# Side-chain replacements in a nanobody against an archaeal SCP2 domain

The target, an SCP2 domain-containing protein from Archaea: MNLKNFLITLMSISLSEKSKKYVEKNKISKLFIDIKFFEETCTQIYEPFISIITNNDLKNWEKNEKVSMKNLTLYISDSFLKIFGKLDEYQLEIGGFLKKILILTNVEPIIKNICKTN

The starting nanobody, numbered sequentially rather than by an antibody scheme: QVQLQESGGGLVQPGGSLRLSCAASGSSFSLFSFGWYRQPPGKQREWVATIFRNGRTDYADSVKGRFAISRDNAKNTVYLQMNDLKPEDTAVYYCNAFVGGQNSWGQGTQVTVSS

This is the structural model for those sequences.
């Protein structure tokens, strides 16, 4: 019997091999995780949205929750935390339709119906 | 770019079944979430069902228990199994793919349920 009392919550970043190469090639050191919504008629979809921080003025980000690894820091929006909460791990992949973007793969979007059904 | 092609629409009697397919081009299929929408005659397009990249599904109340969305990542295809069809299900059905704020739509396929 092993009762491990580890309340050690290790917040971490996990990059796929493709995303790791992309981040290194493009010299990306700072990312912002926010939410974006897509709306079609009466349906809203809220999903994670990742952007690259290129401005080195960190005063805009000082109060944001953050997660770091050796050469990469994720800054997390208050909106994301409100809707999805804190994650133990942020899993990133590179993909997309029109252009390559970083995608948070371990969080699924939320669908809300904001109108009456037909 | 991702292109979506719907198929499987047609005429069916009330109480009948149809299976819609949505073939997606590209290599990132497993990263996408997919939805089915429909536009009834004279009405706005409405959400029907979504399947997320992890396989979870969600449905509009009007189709719960009758429709089933599924995906086959090996075939880059999403399906909508429609059972116990009603005249109210008559619409053009559209496939939608989305990831990270990007969206793509198919051209639509007509489903007609004769009364």
């Amino acid at each position: 019997m092993n009762l491990k009392n580890f309340l050690i919550t290790l917040m971490s970043i996990s990059l796929s091999e493709k995303s790791k190469k992309y981040v290194e090639k493009n010299k990306i050191s700072k990312l912002f995780i926010d939410i974006k919504f897509f709306e079609e008629t009466c349906t809203q979809i809220y999903e994670p949205f990742i952007s690259i921080i290129t401005n080195n003025d960190l005063k805009n980000w000082e109060k944001n929750e953050k997660v770091s690894m050796k050469n990469l820091t994720l800054y997390i929006s208050d909106s994301f935390l409100k809707i999805f909460g804190k994650l133990d791990e942020y899993q990133l992949e590179i993909g997309g339709f029109l252009k390559k973007i970083l995608i948070l793969t371990n969080v699924e979007p939320i669908i809300k119906n904001i109108c009456k059904t037909n | 770019q991702v292109q979506l092609q719907e198929s499987g629409g047609g005429l069916v009697q009330p109480g009948g079944s149809l299976r819609l397919s949505c073939a997606a081009s590209g290599s990132s299929f497993s990263l996408f979430s997919f939805g089915w929408y429909r536009q009834p005659p004279g009405k706005q397009r409405e959400w029907v069902a979504t399947i997320f990249r992890n396989g979870r599904t969600d449905y509009a109340d009007s189709v719960k228990g009758r429709f089933a969305i599924s995906r086959d990542n090996a075939k880059n295809t999403v399906y909508l199994q429609m059972n116990d069809l009603k005249p109210e299900d008559t619409a053009v059905y559209y496939c939608n793919a989305f990831v990270g704020g990007q969206n793509s739509w198919g051209q639509g396929t007509q489903v007609t349920v004769s009364s």

All structures and effects on binding described here were computed, and none was measured.

## Round 1: S33→T, N54→S and S104→Y

With S33→T in CDR1, N54→S in CDR2 and S104→Y in CDR3, the nanobody was expected to be a stronger binder. N54 had only rested against target E108, whereas serine formed a hydrogen bond to it. Y104 laid its ring against target F97, which serine had hardly reached, and T33 just grazed target P109. Binder S27 and S28 also gained hydrogen bonds to the backbone of target G96, although binder R53 lost its salt bridge to target E108. No single replacement could be credited, and all three entered the reference, the best design so far.

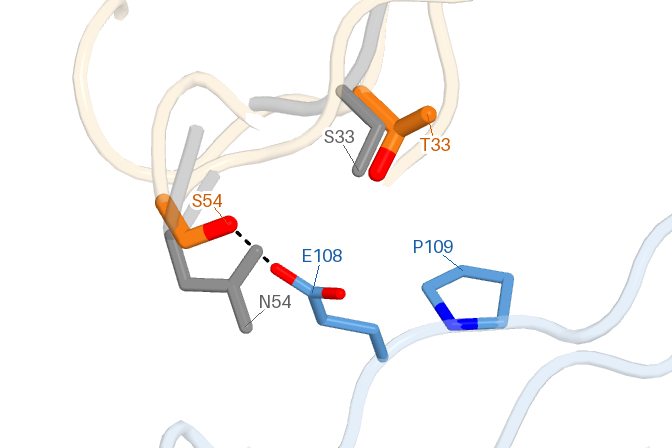
N54→S and S33→T beside target E108 and P109, with old side chains in gray, new ones in orange and target residues in blue. These views use one predicted model apiece and draw its polar contacts as dashes; a bond that most other predictions lack is treated as absent in the text.

## Round 2: N103→Q

Replacing N103 in CDR3 with glutamine gave about as good a predicted binder as the reference. Both side chains lay against target F38. The extra methylene kept the same amide chemistry and found no new partner, and the reference stayed as it was.

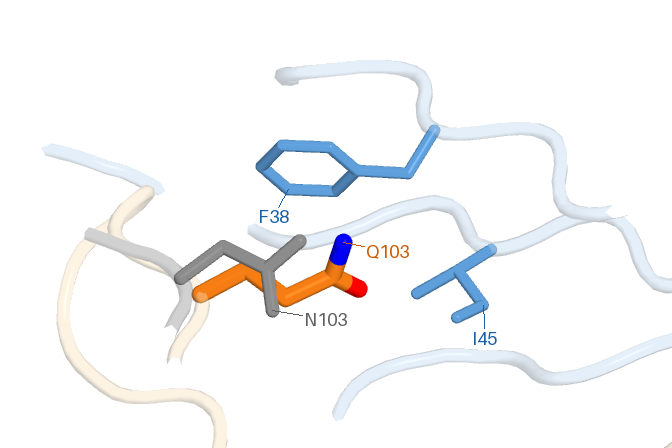
N103→Q with target F38 and I45.

## Round 3: R53→S and F98→N

R53→S in CDR2 together with F98→N in CDR3 made a far poorer predicted binder. The complex could no longer be modelled reliably, so only the old contacts offered clues. R53 had leaned on target T105 and hydrogen-bonded to its backbone, while F98 had covered target I45, E47 and P109. Small polar side chains probably supplied neither the reach of arginine nor the nonpolar surface of phenylalanine.

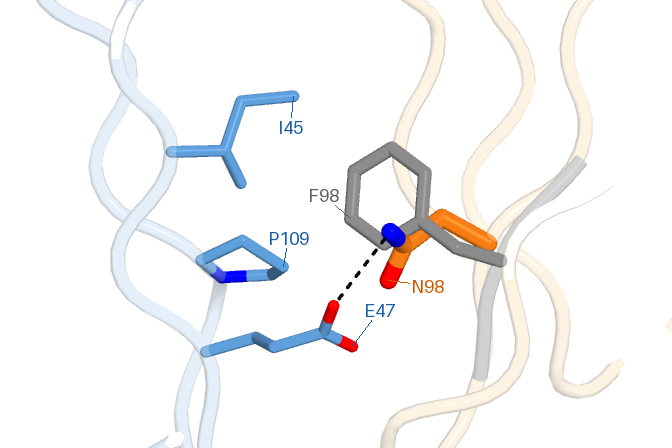
F98→N with target I45, E47 and P109.

## Round 4: V99→Y

The CDR3 replacement V99→Y was expected to yield a weaker binder. Valine had touched target I103 and made a backbone hydrogen bond to target E47. Tyrosine spread across target G95, G96, I101 and I103 and bonded to the G96 backbone, but the bond to E47 disappeared, as did binder F98's contact with that residue. In this setting, the wider coverage may not have repaid the loosened hold on E47.

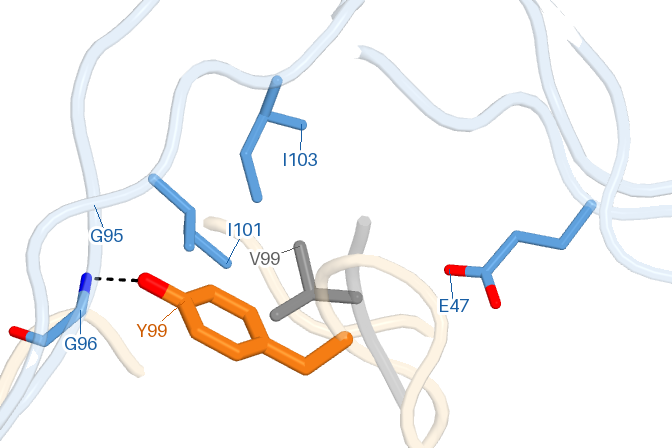
V99→Y with target E47, G95, G96, I101 and I103.

## Round 5: T33→N, S54→Y and N103→P

Combining T33→N, S54→Y and N103→P, one in each CDR, produced a poorer predicted binder. N33 sat more closely on target P109, but Y54 gave up serine's hydrogen bond to target E108 and merely brushed target T105. P103 drew back from target F38, and binder V99 lost its backbone bond to target E47. Proline restricts the backbone and lacks an amide hydrogen, so it may have disturbed CDR3, though its effect was not isolated.

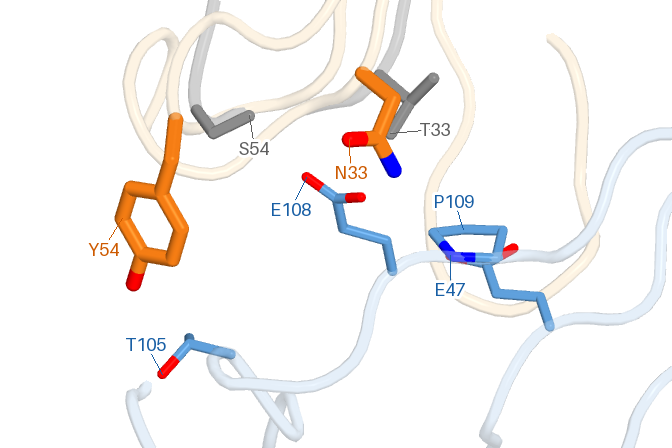
S54→Y and T33→N with target E47, T105, E108 and P109.

## Round 6: D58→M

A better predicted binder came from D58→M in CDR2. Aspartate had found no lasting partner on the target, whereas methionine reached target I111, and binder W47 gained a contact with target N113. A flexible, nonpolar side chain plausibly suited the neighborhood of an isoleucine better than a carboxylate did. M58 was carried forward in the new reference.

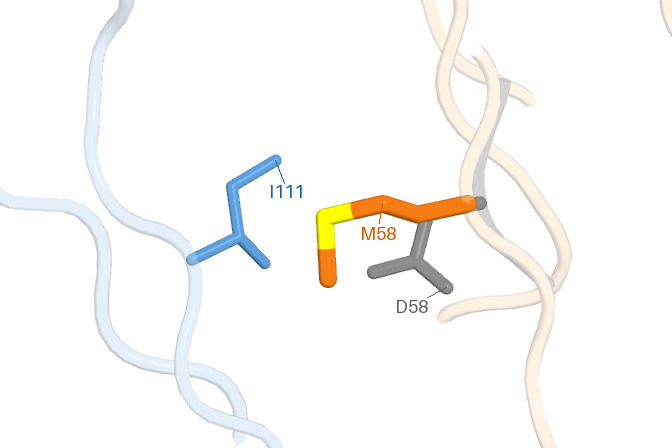
D58→M with target I111.

## Round 7: F52→I and R56→Y

The design bearing F52→I and R56→Y, both in CDR2, was expected to be a much weaker binder. The ring of F52 had spanned target E108, P109 and I111, and isoleucine retained only I111. R56 had formed a salt bridge with target E108, while the uncharged tyrosine made no consistent contact. Both replacements thus withdrew from the same glutamate, and either could have driven the decline.

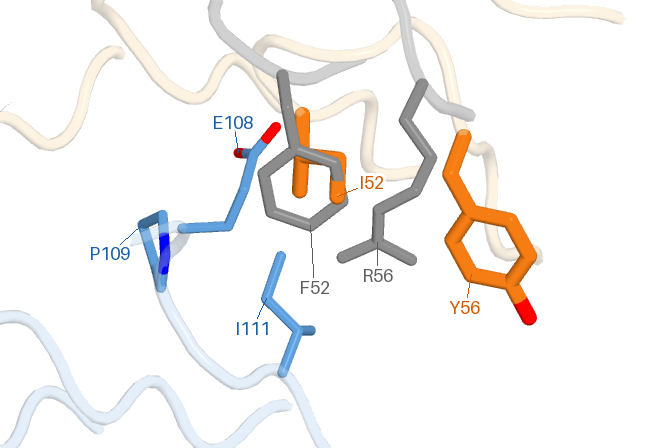
F52→I and R56→Y with target E108, P109 and I111.

## Round 8: F98→L and N103→Q

Two CDR3 replacements, F98→L and N103→Q, gave a design expected to be a stronger binder. Leucine kept phenylalanine's contact with target I45 but traded target E47 and P109 for F38, which Q103 touched as asparagine had. Binder T33 settled against target P109, while binder M58 left target I111.

Since N103→Q alone had been neutral on an earlier reference, leucine was the likelier contributor, perhaps by fitting the nonpolar F38 and I45 surface more closely. Both replacements joined the reference.

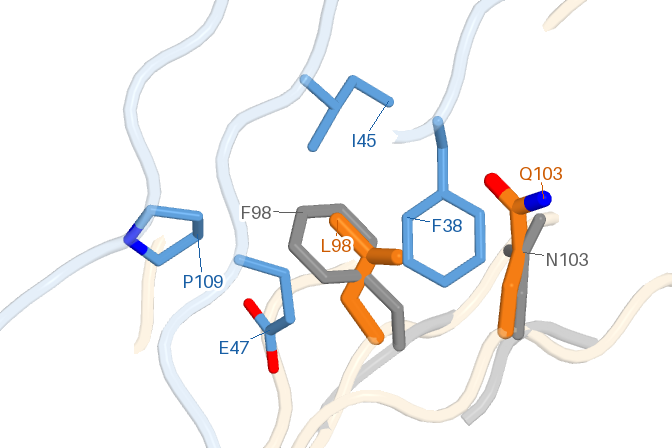
F98→L and N103→Q with target F38, I45, E47 and P109.

## Round 9: G100→F, G101→H and Y104→F

Introducing G100→F, G101→H and Y104→F into CDR3 left a far poorer predicted binder. Each glycine had hydrogen-bonded to target E47 through its backbone. F100 instead lay across target G95, G96, F97, I101 and I103. H101 touched target K36 and F49 and still bonded to E47, and F104 stayed on target F97 as tyrosine had.

In CDR1, binder S28 and L31 lost contacts. Glycine permits close approaches and unusual backbone angles, so the added rings may have displaced the loops despite their own new contacts.

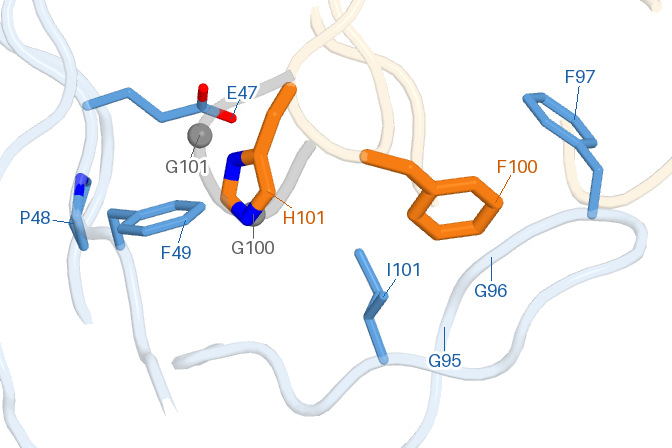
G101→H and G100→F with target E47, F49, G95, G96, F97 and I101.

## Round 10: T33→Y and G100→F

Pairing T33→Y in CDR1 with G100→F in CDR3 was expected to make a much weaker binder. Tyrosine kept threonine's contact with target P109 and added a hydrogen bond to the backbone of target V107. F100 again exchanged the backbone bond to target E47 for packing around target G95, G96, I101 and I103, and binder V99 lost its contact with I103. The recurrence cast suspicion on F100, possibly for crowding its neighbor, without clearing Y33.

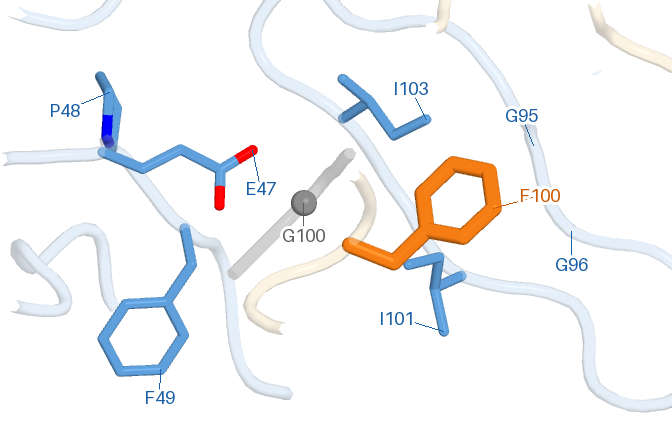
G100→F with target E47, G95, G96, I101 and I103.

## Round 11: T50→A, G101→Y and Y104→V

T50→A in CDR2, with G101→Y and Y104→V in CDR3, resulted in a poorer predicted binder. Alanine was too short to keep threonine's full contact with target I111. Y101 bonded to target K99 and touched target I101, but lost glycine's backbone bond to target E47. V104 remained against target F97, while binder L98 slipped off target I45. Thinner packing and a shifted CDR3 were both plausible causes.

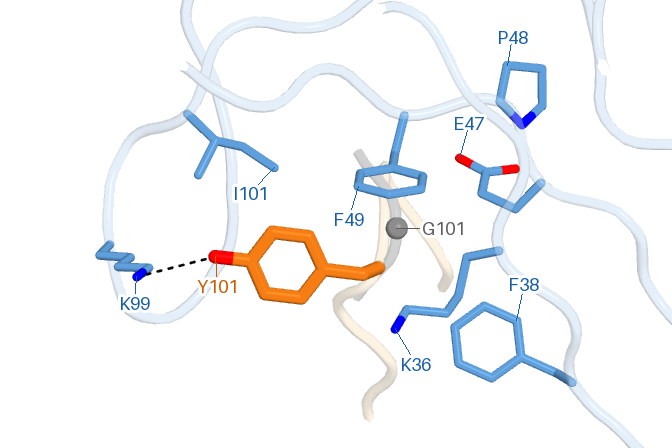
G101→Y with target K36, E47, F49, K99 and I101.

## Round 12: S28→D

With S28→D in CDR1, the design was expected to be neither a stronger nor a weaker binder. Aspartate, like serine, rested on target G95 and hydrogen-bonded to the backbone of target G96. Either small polar residue apparently served here, and the reference kept serine.

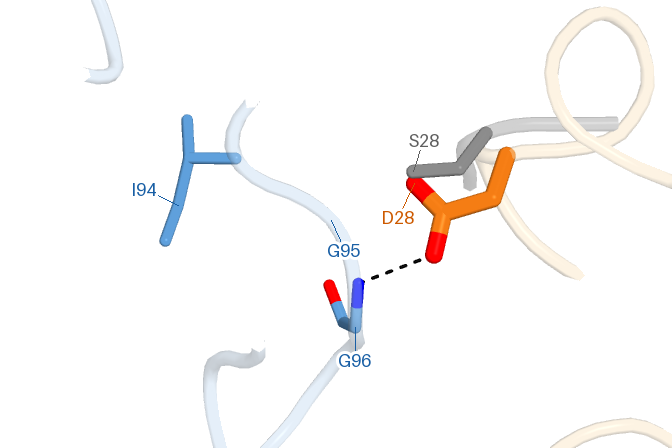
S28→D with target I94, G95 and G96.

## Round 13: S27→G and G101→R

A poorer predicted binder followed from S27→G in CDR1 and G101→R in CDR3. Position 27 lost its hydrogen bond to the backbone of target G96 and only skimmed target F97. Arginine might have seemed a natural partner for target E47, but it lay against target K36 and F49, forming no salt bridge and forfeiting glycine's backbone bond to E47. Binder L98 again left target I45. Either lost hydrogen bond could have mattered.

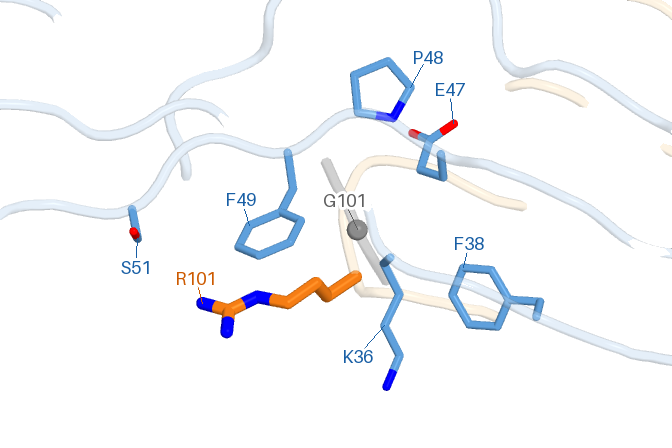
G101→R with target K36, E47 and F49.

## Round 14: S28→D and G101→F

The combination of S28→D in CDR1 and G101→F in CDR3 was expected to be a much weaker binder. D28 kept the bond to target G96, though not the contact with G95. F101 lay on target K36 and F49 at the expense of the backbone bond to target E47, and binder R53 lost its hold on target T105. Because S28→D alone had been neutral, the result pointed to F101, whose bulk probably kept the loop from approaching E47 as before.

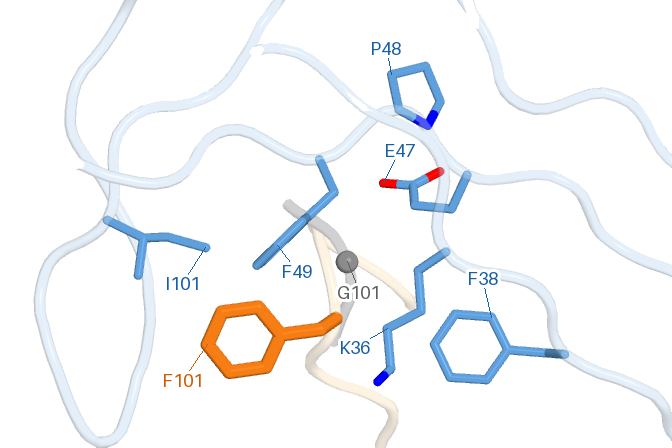
G101→F with target K36, E47 and F49.

## Round 15: R53→E and L98→I

R53→E in CDR2 and L98→I in CDR3 together gave a far poorer predicted binder. Arginine had hydrogen-bonded to the backbone of target T105 and V107. Glutamate, which cannot donate such bonds through its charged side chain, scarcely reached T105 and brought negative charge near target E108. Isoleucine, branching closer to the backbone than leucine, kept target I45 but swapped F38 for E47. As in round 3, positions 53 and 98 changed together, leaving their shares unresolved.

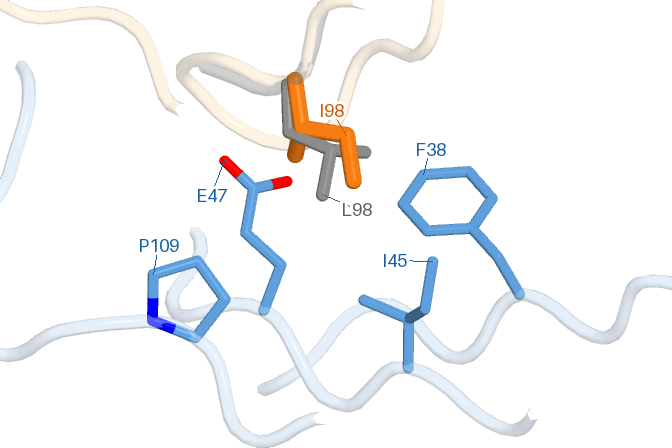
L98→I with target F38, I45, E47 and P109.

## Round 16: F32→Y

Adding a hydroxyl through F32→Y in CDR1 left about as good a predicted binder. Phenylalanine had touched target F97, whereas tyrosine held no persistent contact. That ring contact therefore seemed dispensable, though the reference retained F32.

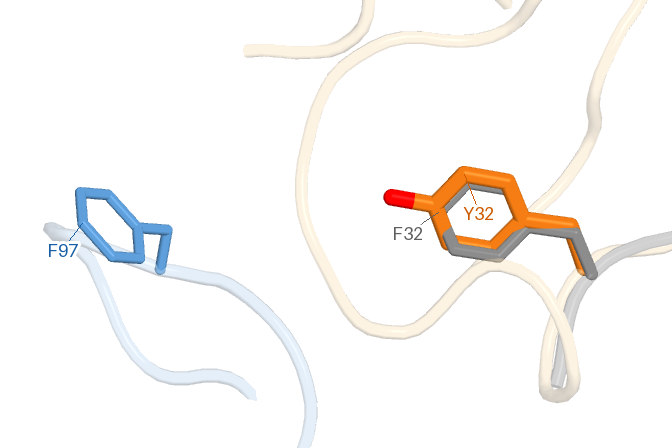
F32→Y with target F97.

## Round 17: S28→H and G100→L

With S28→H in CDR1 and G100→L in CDR3, the nanobody was expected to be a much weaker binder. Histidine rested on target G96 and F97 without serine's hydrogen bond to G96. Leucine touched target I101 and I103 and preserved the backbone bond to target E47, yet binder L31 lost target E93 and binder L98 lost target I45. Keeping the E47 bond was thus not enough. Bulk at position 100 may have unsettled nearby packing, although H28 could also have been responsible.

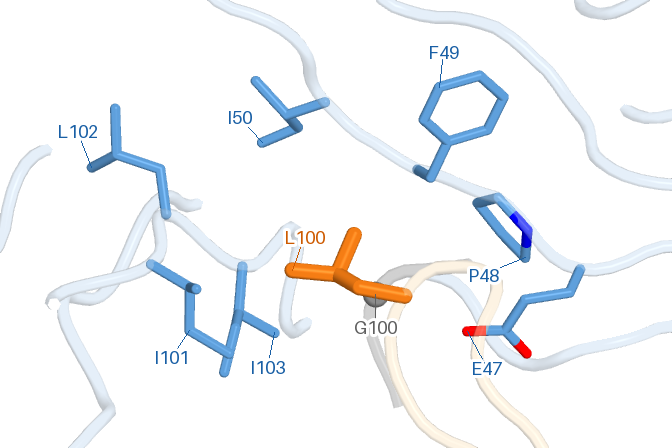
G100→L with target E47, F49, I101 and I103.

## Round 18: V99→Y

Tried on the current reference, V99→Y in CDR3 made neither a better nor a poorer predicted binder, and it was not kept. Tyrosine extended valine's contact with target I103 to G95 and I101 and bonded to the G96 backbone, while binder L31 lost I103. Unlike in round 4, V99 had no backbone bond to target E47 to surrender, which may explain why the same replacement was now tolerated.

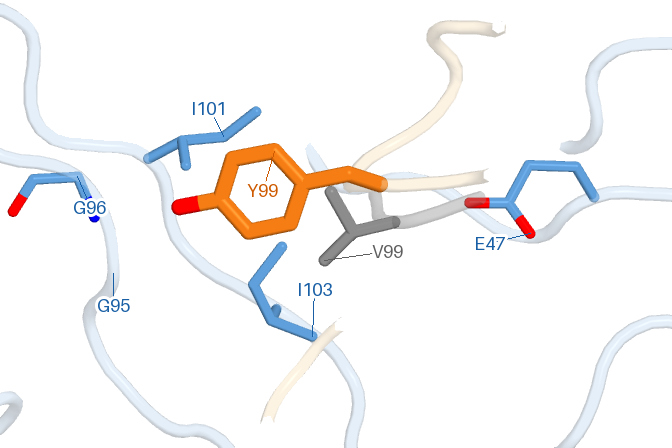
V99→Y with target E47, G95, G96, I101 and I103.

## Round 19: Y104→V

After Y104→V in CDR3, the design was expected to be about as strong a binder as the reference, which stayed unchanged. Valine met target F97 as tyrosine had, and binder V99 and Q102 also came into contact with it. An aromatic ring appeared unnecessary here, suggesting that the decline in round 11 came from T50→A or G101→Y.

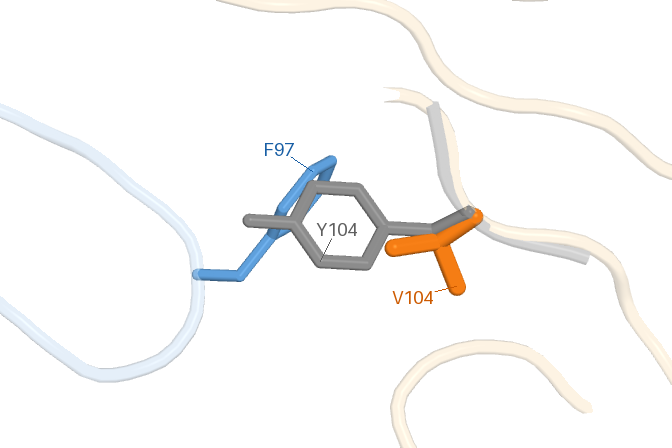
Y104→V with target F97.

## The final design

The best design overall was the reference from round 8, carrying S33→T, N54→S, D58→M, F98→L, N103→Q and S104→Y. It was a far better predicted binder than the starting nanobody, with a confidently modelled interface.

Its sequence: QVQLQESGGGLVQPGGSLRLSCAASGSSFSLFTFGWYRQPPGKQREWVATIFRSGRTMYADSVKGRFAISRDNAKNTVYLQMNDLKPEDTAVYYCNALVGGQQYWGQGTQVTVSS

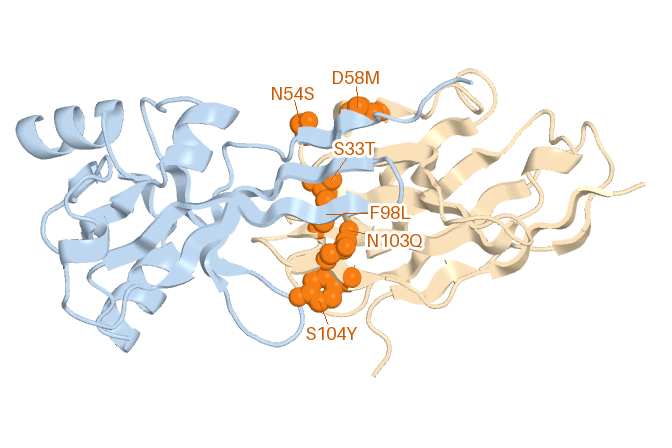
The whole final complex, with the target in pale blue, the binder in pale orange and side chains that differ from the start as orange spheres.

## What this target wants from a binder

Around target T105 to I111, the predictions favored a CDR2 combining packing, hydrogen bonding and positive charge. Binder F52 supplied a broad ring and T50 touched target I111, while R53 bonded to the target backbone and S54 and R56 engaged target E108. Methionine was preferred to aspartate at binder position 58, although its own contact did not persist.

In CDR3, they favored leucine at 98 against target F38 and I45, valine at 99, and glycines at 100 and 101 bonding to target E47. Position 104 accepted tyrosine or valine against target F97. In CDR1, small polar residues at 27 and 28 suited the backbone of target G96. The framework also contributed, notably R45 with target E40 and W47 with target T43, I111 and N113, but these positions were never varied.

The predictions argued against filling either CDR3 glycine with a large side chain, removing the CDR2 arginines or shrinking F52, though all of this evidence came from combined replacements. Added bulk often made new contacts while costing established ones, so the predictions favored modest side chains that left the loops close to the target.